Engineer: The target is an ATPase, possibly a single domain of it: MTKVAVLGEPIRTAGYGLAGITLLAATTAEEVRRQWRELPADVGIVLLTPAAAEALGPLDISQVLTVVLPP

The starting nanobody, numbered sequentially along its chain, is: EVQLVESGGGLVKPGGSLRLSCAASGRTSSITILAWFRQAPGKEREFVSAILWDGEIKYADSVKGRFTISRDNAKNSLYLQMNSLRAEDTAVYYCAAFEIDDDDDEISINEYWGQGTLVTVSS

Structure prediction before any mutation:
């Protein structure tokens, strides 16, 4: 089993910590980028809210599967 | 409720090729992502390749150009063709399936994993 994280605004993401999903709360683009830079090494999948995906832009190098959630 | 069974692992010399297969059974209609992950001894499990719900295919940078993911919907099977293998590719390879549901702003995820198949690349 790999660790799954969700990155994005807290209103969208807050309940998922109870399901074993690591919550990476970020509301602004700068917070999103900081959370991404500090991503724990054991996270294999990151679910991104659409706003978080826009803040990160294209990801050139990744050993992490990123998936943008529907609006 | 989804079962995944990997096959095709083995011992191969550097530069060689292997093809991994993953047979899926059970309630597969709600699966949104099919993927391969791998785990080398002493390391965290890492992403290798995936096919998303819209048909988009993703690869980890370390395998781009060498590995090819494919699926056969009629057989409920996922494949990984691995070419130009290196010692660094030595790992247990896992087939994974994910149900991701974000209707009405609720996010839920179910993960299904196979037992893994060992790939050893050794001179």
């Amino acid at each position: 089993m790999t660790k799954v994280a969700v990155l994005g605004e807290p209103i969208r993401t807050a309940g998922y910590g109870l399901a074993g999903i690591t919550l990476l709360a970020a509301t602004t683009a700068e917070e999103v980028r900081r959370q991404w830079r500090e991503l724990p090494a054991d996270v294999g999948i990151v679910l991104l809210t659409p706003a978080a995906a826009e803040a990160l832009g294209p990801l050139d190098i990744s050993q992490v599967l990123t998936v943008v959630l529907p609006p | 409720e989804v079962q995944l069974v990997e096959s095709g692992g083995g011992l191969v010399k550097p530069g060689g090729s292997l093809r991994l297969s993953c047979a899926a059974s059970g309630r597969t209609s709600s699966i949104t992502i099919l993927a391969w992950f791998r785990q080398a001894p002493g390391k965290e499990r890492e992403f290798v390749s995936a096919i998303l719900w819209d048909g988009e295919i993703k690869y980890a940078d370390s395998v781009k150009g060498r590995f090819t993911i494919s699926r056969d919907n009629a057989k409920n099977s996922l494949y990984l063709q691995m070419n130009s293998l290196r010692a660094e590719d030595t790992a247990v390879y896992y087939c994974a399936a994910f149900e991701i549901d974000d209707d009405d702003d609720e996010i839920s995820i179910n993960e299904y994993w196979g037992q893994g198949t060992l790939v050893t690349v050794s001179s």

Analyst: All structures and binding outcomes discussed here are computed predictions, not measurements.

Engineer: What happens with Lys58 to Leu, in the nanobody's CDR2?

Analyst: The variant is predicted to bind more weakly. Lys58 hydrogen bonds with the target's Thr66, including its backbone, which a leucine side chain cannot do. The variant has no reliable placement on the target, so blaming those lost bonds is an inference. Lysine stays.

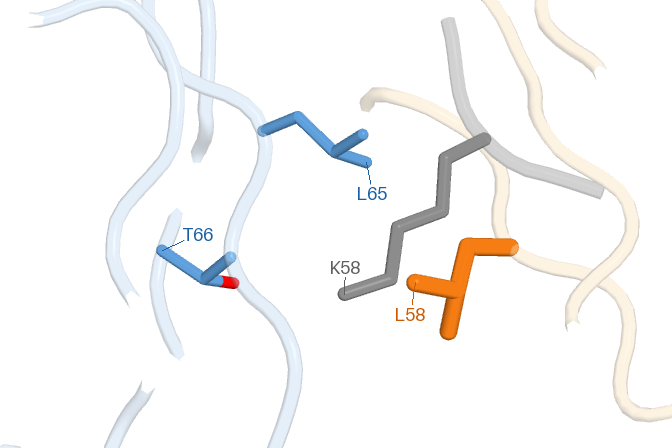
Lys58 to Leu beside target Leu65 and Thr66, with the old side chain gray, the new one orange and target residues blue. Each close-up shows one of several predicted models, with close polar atoms joined by dashes; only those that persist from model to model count as bonds in the text.

Engineer: And Asp105 to Asn, in CDR3?

Analyst: Predicted binding is about the same. Aspartate only grazes the target's Tyr16, while asparagine rests against target Arg12 and hydrogen bonds to it. Meanwhile, binder Phe37 loses contact with target Gly44. The new bond brings no net benefit, and the change is dropped.

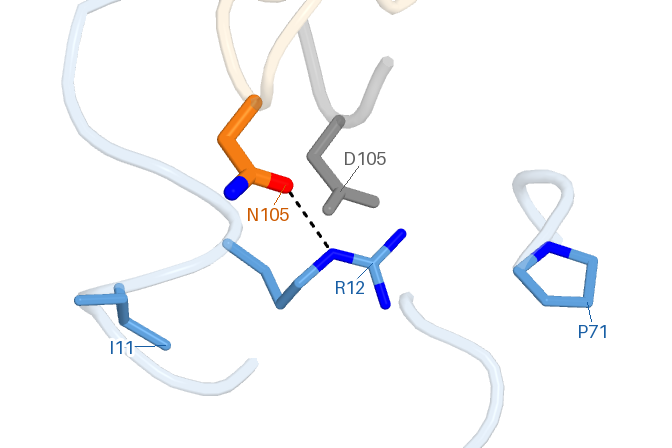
Asp105 to Asn, with target Ile11, Arg12 and Pro71.

Engineer: What about Glu106 to Ser together with Ile109 to Val, both in CDR3?

Analyst: The pair is expected to enhance affinity. Glu106 brushes target Tyr16, whereas serine has no lasting contact. The smaller Val109 keeps isoleucine's contact with target Ile21 but gives up Val4, and binder Asp102 gains a hydrogen bond to target Tyr16. This variant cannot separate the two changes, and both enter the parent sequence, the best design so far.

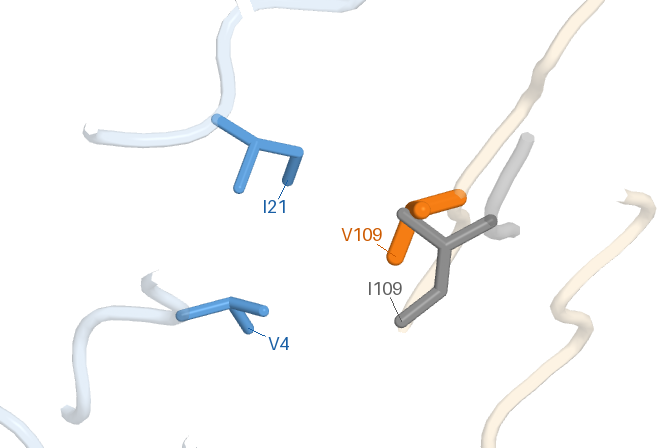
Ile109 to Val, with target Val4 and Ile21.

Engineer: How does Ile107 to Leu fare in the same loop?

Analyst: It is predicted to bind more tightly. Isoleucine lies against the target's Gly15 and Tyr16. Leucine instead settles among target Val6, Leu18, Ile21, Leu47 and Leu69, and forms a backbone hydrogen bond with Gly17. Binder Val109 shifts from target Ile21 to Val4. Leucine branches farther from the backbone, which may help it reach this hydrophobic cluster. The change is carried forward.

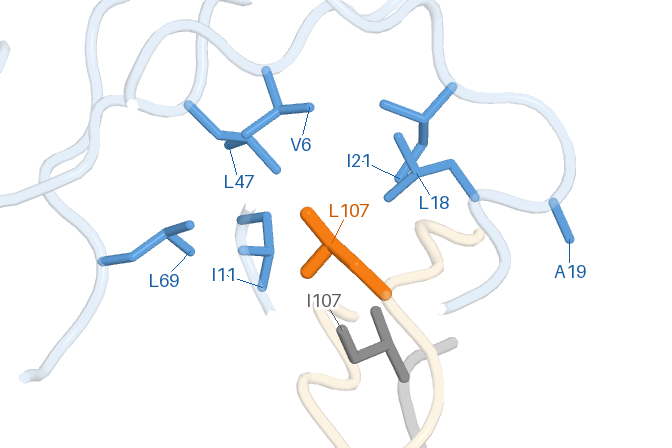
Ile107 to Leu, with target residues including Val6, Leu18, Ile21, Leu47 and Leu69.

Engineer: What of Ile33 to Leu in CDR1, with Ser108 to Tyr in CDR3?

Analyst: Predicted binding is much weaker. In the parent sequence, Ile33 sits against target Leu65 and Val67, and Ser108 skims target Ile21. The variant has no dependable pose, so its contacts cannot show whether the altered branching or the bulky ring is responsible. Neither change is kept.

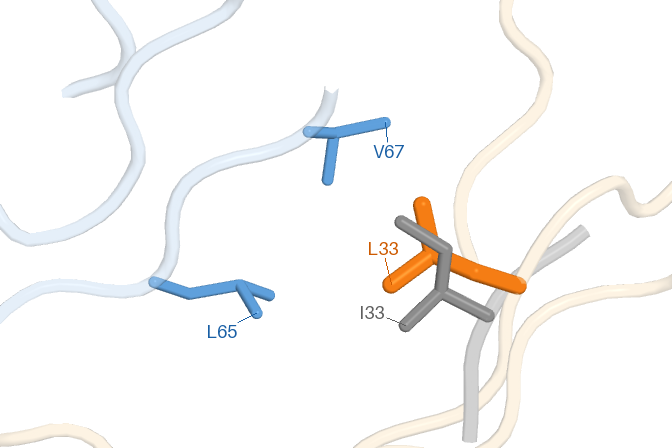
Ile33 to Leu, with target Leu65 and Val67.

Engineer: And Ser106 to Glu, restoring the starting CDR3 residue?

Analyst: That is expected to reduce affinity, so serine stays. A faint contact with target Gly17 gives way to one with Tyr16, and binder Val109 regains target Ile21. These shifts explain little, but the isolated reversal suggests that serine contributes to the earlier pair's gain.

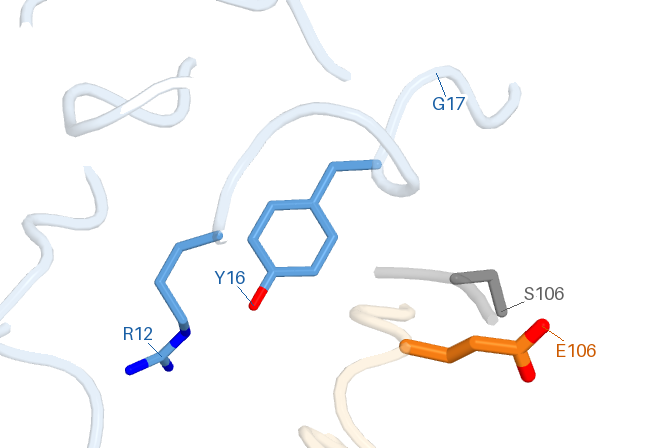
Ser106 to Glu, with target Arg12, Tyr16 and Gly17.

Engineer: What does Asp103 to Thr do in CDR3?

Analyst: Expected affinity is essentially unchanged. Neither residue holds a consistent contact with the target, which may be why losing the charge matters so little. The parent sequence keeps aspartate.

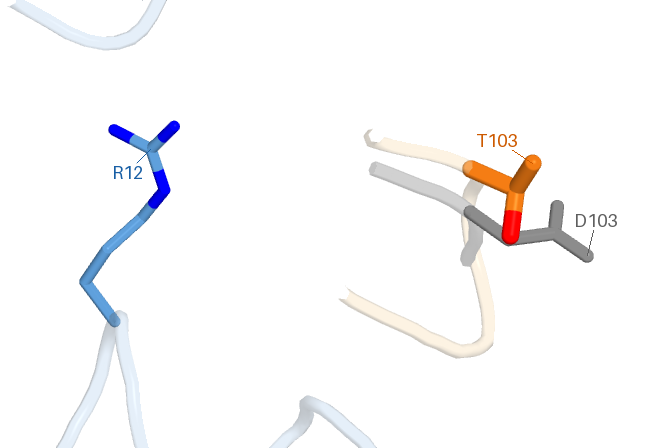
Asp103 to Thr, with target Arg12.

Engineer: How about Ile33 to Asn in CDR1, plus Ser108 to Met in CDR3?

Analyst: This variant is predicted to bind far more weakly. Asn33 keeps target Val67 but loses Leu65, and Met108 finds no stable partner where serine grazes target Ile21. Binder Leu107 loses target Val6 and Ile21. Binder Phe37 gains target Ile45 and Leu65, and binder Trp53 trades contact with target Val67 for a hydrogen bond to Val68's backbone. A polar amide may suit the hydrophobic patch poorly, but either change could be responsible, and both are dropped.

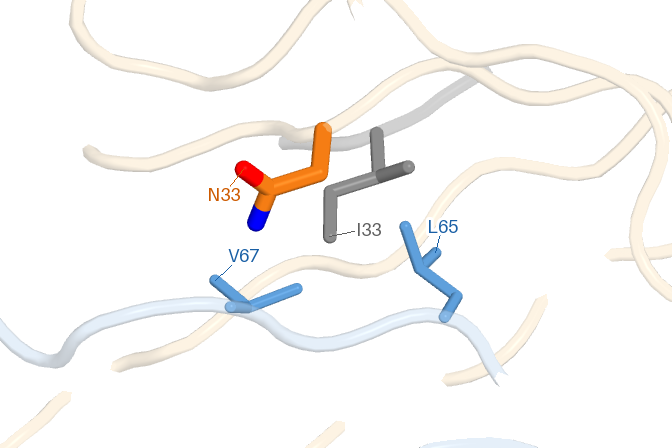
Ile33 to Asn, with target Leu65 and Val67.

Engineer: What comes of Asp105 to Thr in CDR3?

Analyst: Predicted binding stays about level. Both residues make a backbone hydrogen bond with target Gly17. The loop gains contacts with target Tyr16, Gly17 and Ala19, while binder Ile33 loses target Val67 and binder Lys58 loses a bond to target Thr66. Since asparagine is also neutral in effect, this side chain seems to matter little. Aspartate remains.

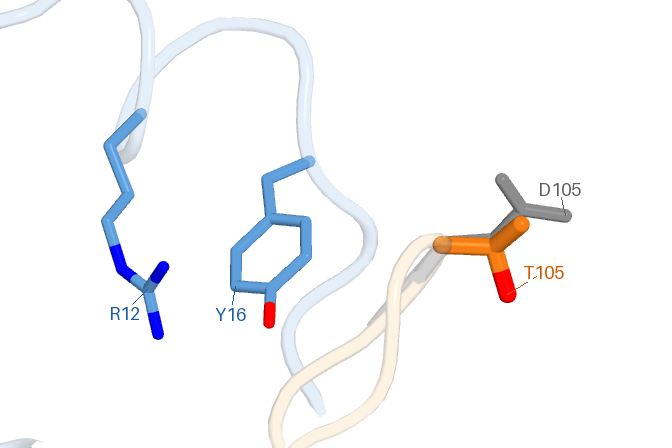
Asp105 to Thr, with target Arg12 and Tyr16.

Engineer: And Lys58 to Asn in CDR2?

Analyst: It is expected to reduce affinity sharply, and is not kept. Lysine hydrogen bonds to target Thr66, while the variant cannot be placed with confidence. With leucine also unfavorable, the position may need lysine's combination of reach and a charged hydrogen bond donor.

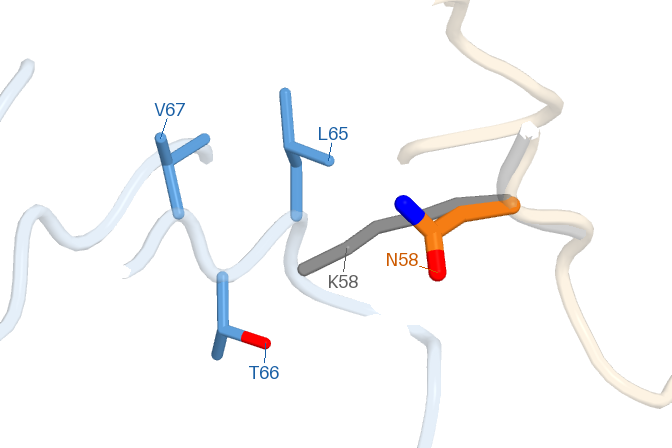
Lys58 to Asn, with target Leu65, Thr66 and Val67.

Engineer: What about Phe98 to Tyr and Glu111 to Thr, near the two ends of CDR3?

Analyst: Together they make predicted binding much weaker. Tyr98 retains phenylalanine's contact with target Ile45 and adds Val4. Glu111 lightly touches target Thr2 and Val4, and threonine only Val4. Elsewhere, several contacts appear, but binder Lys58 loses a bond to target Thr66 and binder Leu107 loses target Leu47. This mixture does not explain so large a drop or single out either change. Both are discarded.

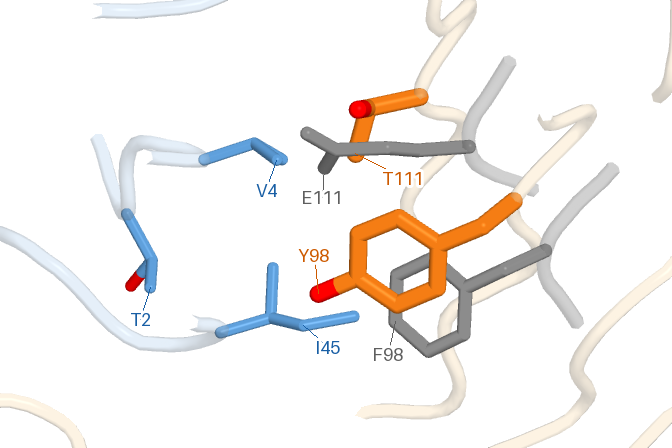
Phe98 to Tyr and Glu111 to Thr, with target Thr2, Val4 and Ile45.

Engineer: How does Ser106 to Asp do in CDR3?

Analyst: The variant is predicted to bind more weakly. Like glutamate, aspartate grazes target Tyr16 instead of Gly17, and binder Val109 moves from target Val4 to Ile21. Both acids fare worse than serine, suggesting that negative charge is unwelcome here. Serine is retained.

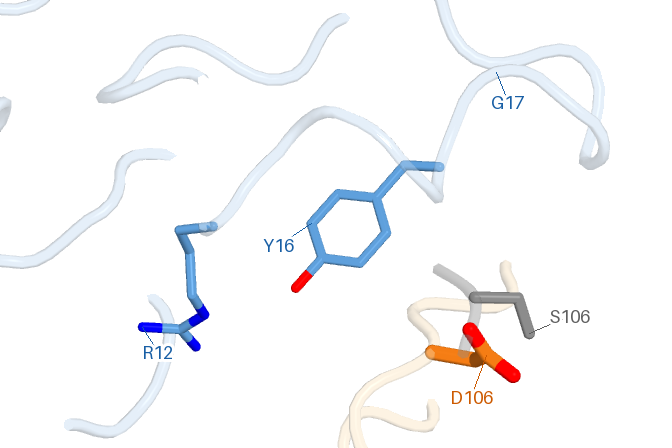
Ser106 to Asp, with target Arg12, Tyr16 and Gly17.

Engineer: And Ile100 to Leu, also in CDR3?

Analyst: Predicted binding is far weaker, so isoleucine stays. It only just reaches target Leu47 and Val67, whereas leucine sits more firmly against Leu47 alone, and binder Val109 adds target Ile21. The contacts do not account for the loss.

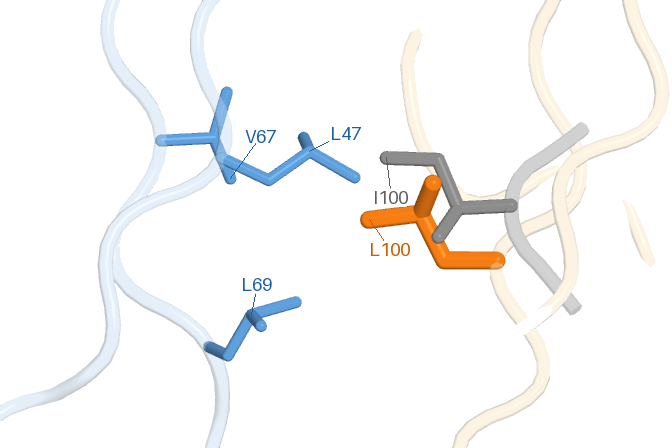
Ile100 to Leu, with target Leu47, Val67 and Leu69.

Engineer: What does Glu111 to Gln do in CDR3?

Analyst: It is expected to enhance affinity. Where glutamate skims target Thr2 and Val4, glutamine lies against Thr2 and hydrogen bonds to its backbone. An amide can donate a hydrogen bond where a carboxylate cannot, which plausibly explains the gain. Binder Ser106 also engages target Tyr16 and Gly17, and binder Leu107 gains a backbone bond with target Ala19 while losing Leu47. Binder Lys58 loses a bond to target Thr66. Gln111 joins the parent sequence.

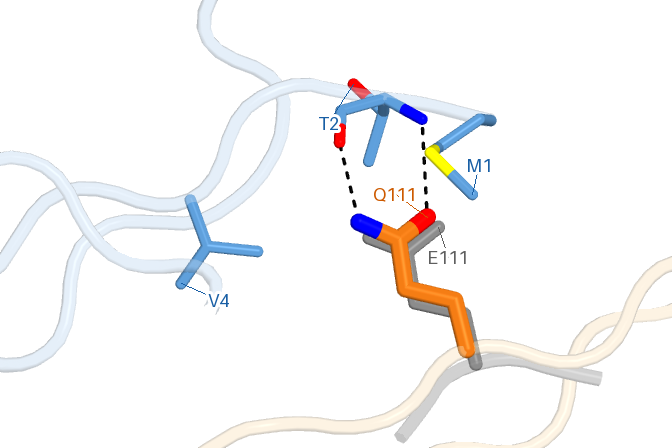
Glu111 to Gln, with target Met1, Thr2 and Val4.

Engineer: How about Val109 to Tyr in the same loop?

Analyst: It is predicted to bind much more weakly. Tyrosine still touches target Val4 and Ile21, but valine's backbone bond with target Ala19 disappears, as do the links from binder Asp105 and Ser106 to target Gly17 and Tyr16. New contacts from binder Leu52, Phe98 and Ile100 do not compensate. The large ring probably pushes the loop away from the target's strand. Valine stays.

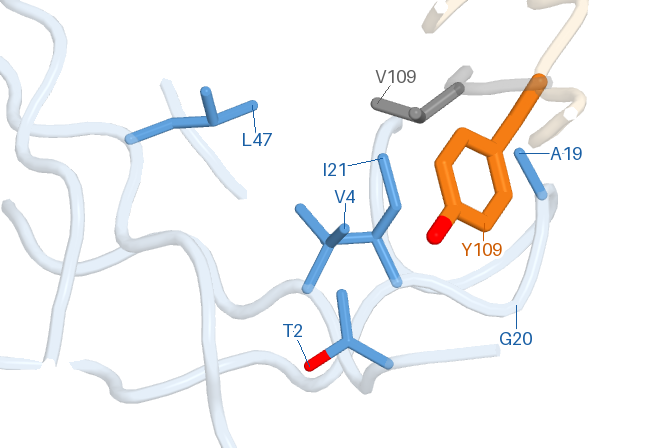
Val109 to Tyr, with target residues including Val4, Ala19 and Ile21.

Engineer: And Ala50 to Leu in CDR2, with Asp104 to Ala in CDR3?

Analyst: The pair is expected to reduce affinity greatly, and is dropped. Ala50 rests against target Leu65, while Asp104 brushes target Arg12 and Tyr16. Leucine may crowd the first site, but without a trustworthy pose or separate variants the cause is uncertain.

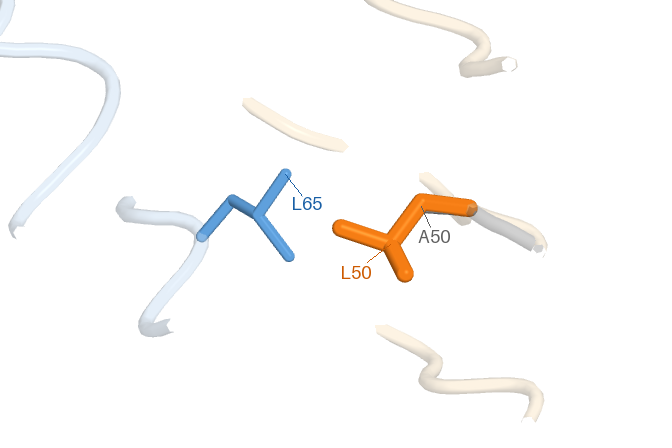
Ala50 to Leu beside target Leu65, with the variant laid onto the parent sequence's pose.

Engineer: Which design is best overall?

Analyst: The one carrying Glu106 to Ser, Ile107 to Leu, Ile109 to Val and Glu111 to Gln. It is predicted to bind far more tightly than the start, with moderate confidence in its modelled interface. Its sequence is: EVQLVESGGGLVKPGGSLRLSCAASGRTSSITILAWFRQAPGKEREFVSAILWDGEIKYADSVKGRFTISRDNAKNSLYLQMNSLRAEDTAVYYCAAFEIDDDDDSLSVNQYWGQGTLVTVSS

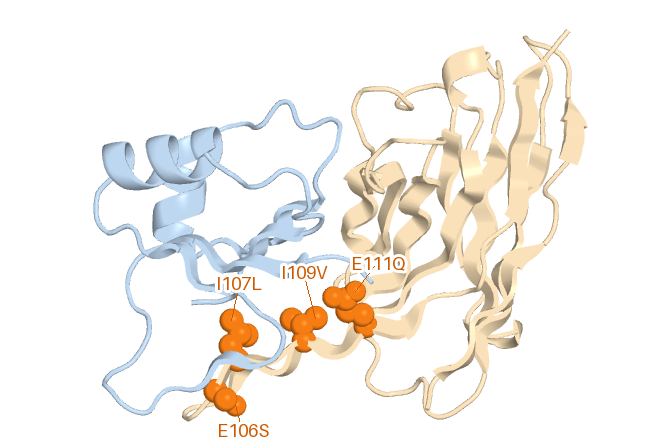
The whole final complex, with the target pale blue, the binder pale orange and side chains that differ from the start as orange spheres.

Engineer: So what does this target want from a binder?

Analyst: The predictions favor a CDR3 whose backbone pairs with the target strand at Gly17 and Ala19. On the binder, that goes with leucine at 107 to reach the hydrophobic cluster, compact valine at 109, uncharged serine at 106, and glutamine at 111 to bond with target Thr2.

They also favor keeping binder Lys58 for the backbone of target Thr66. Binder Phe47, Ala50 and Trp53 cover the target from Gln63 to Val67, while binder Phe98 meets target Ile45 and binder Trp113 meets target Met1 and Thr2.

Binder positions 103 and 105 tolerate the changes tried. The predictions disfavor acids at 106, tyrosine at 109, leucine at 100, and leucine or asparagine at 58. The paired changes at 33 and 108, 98 and 111, and 50 and 104 are also disfavored, though their individual effects remain unresolved.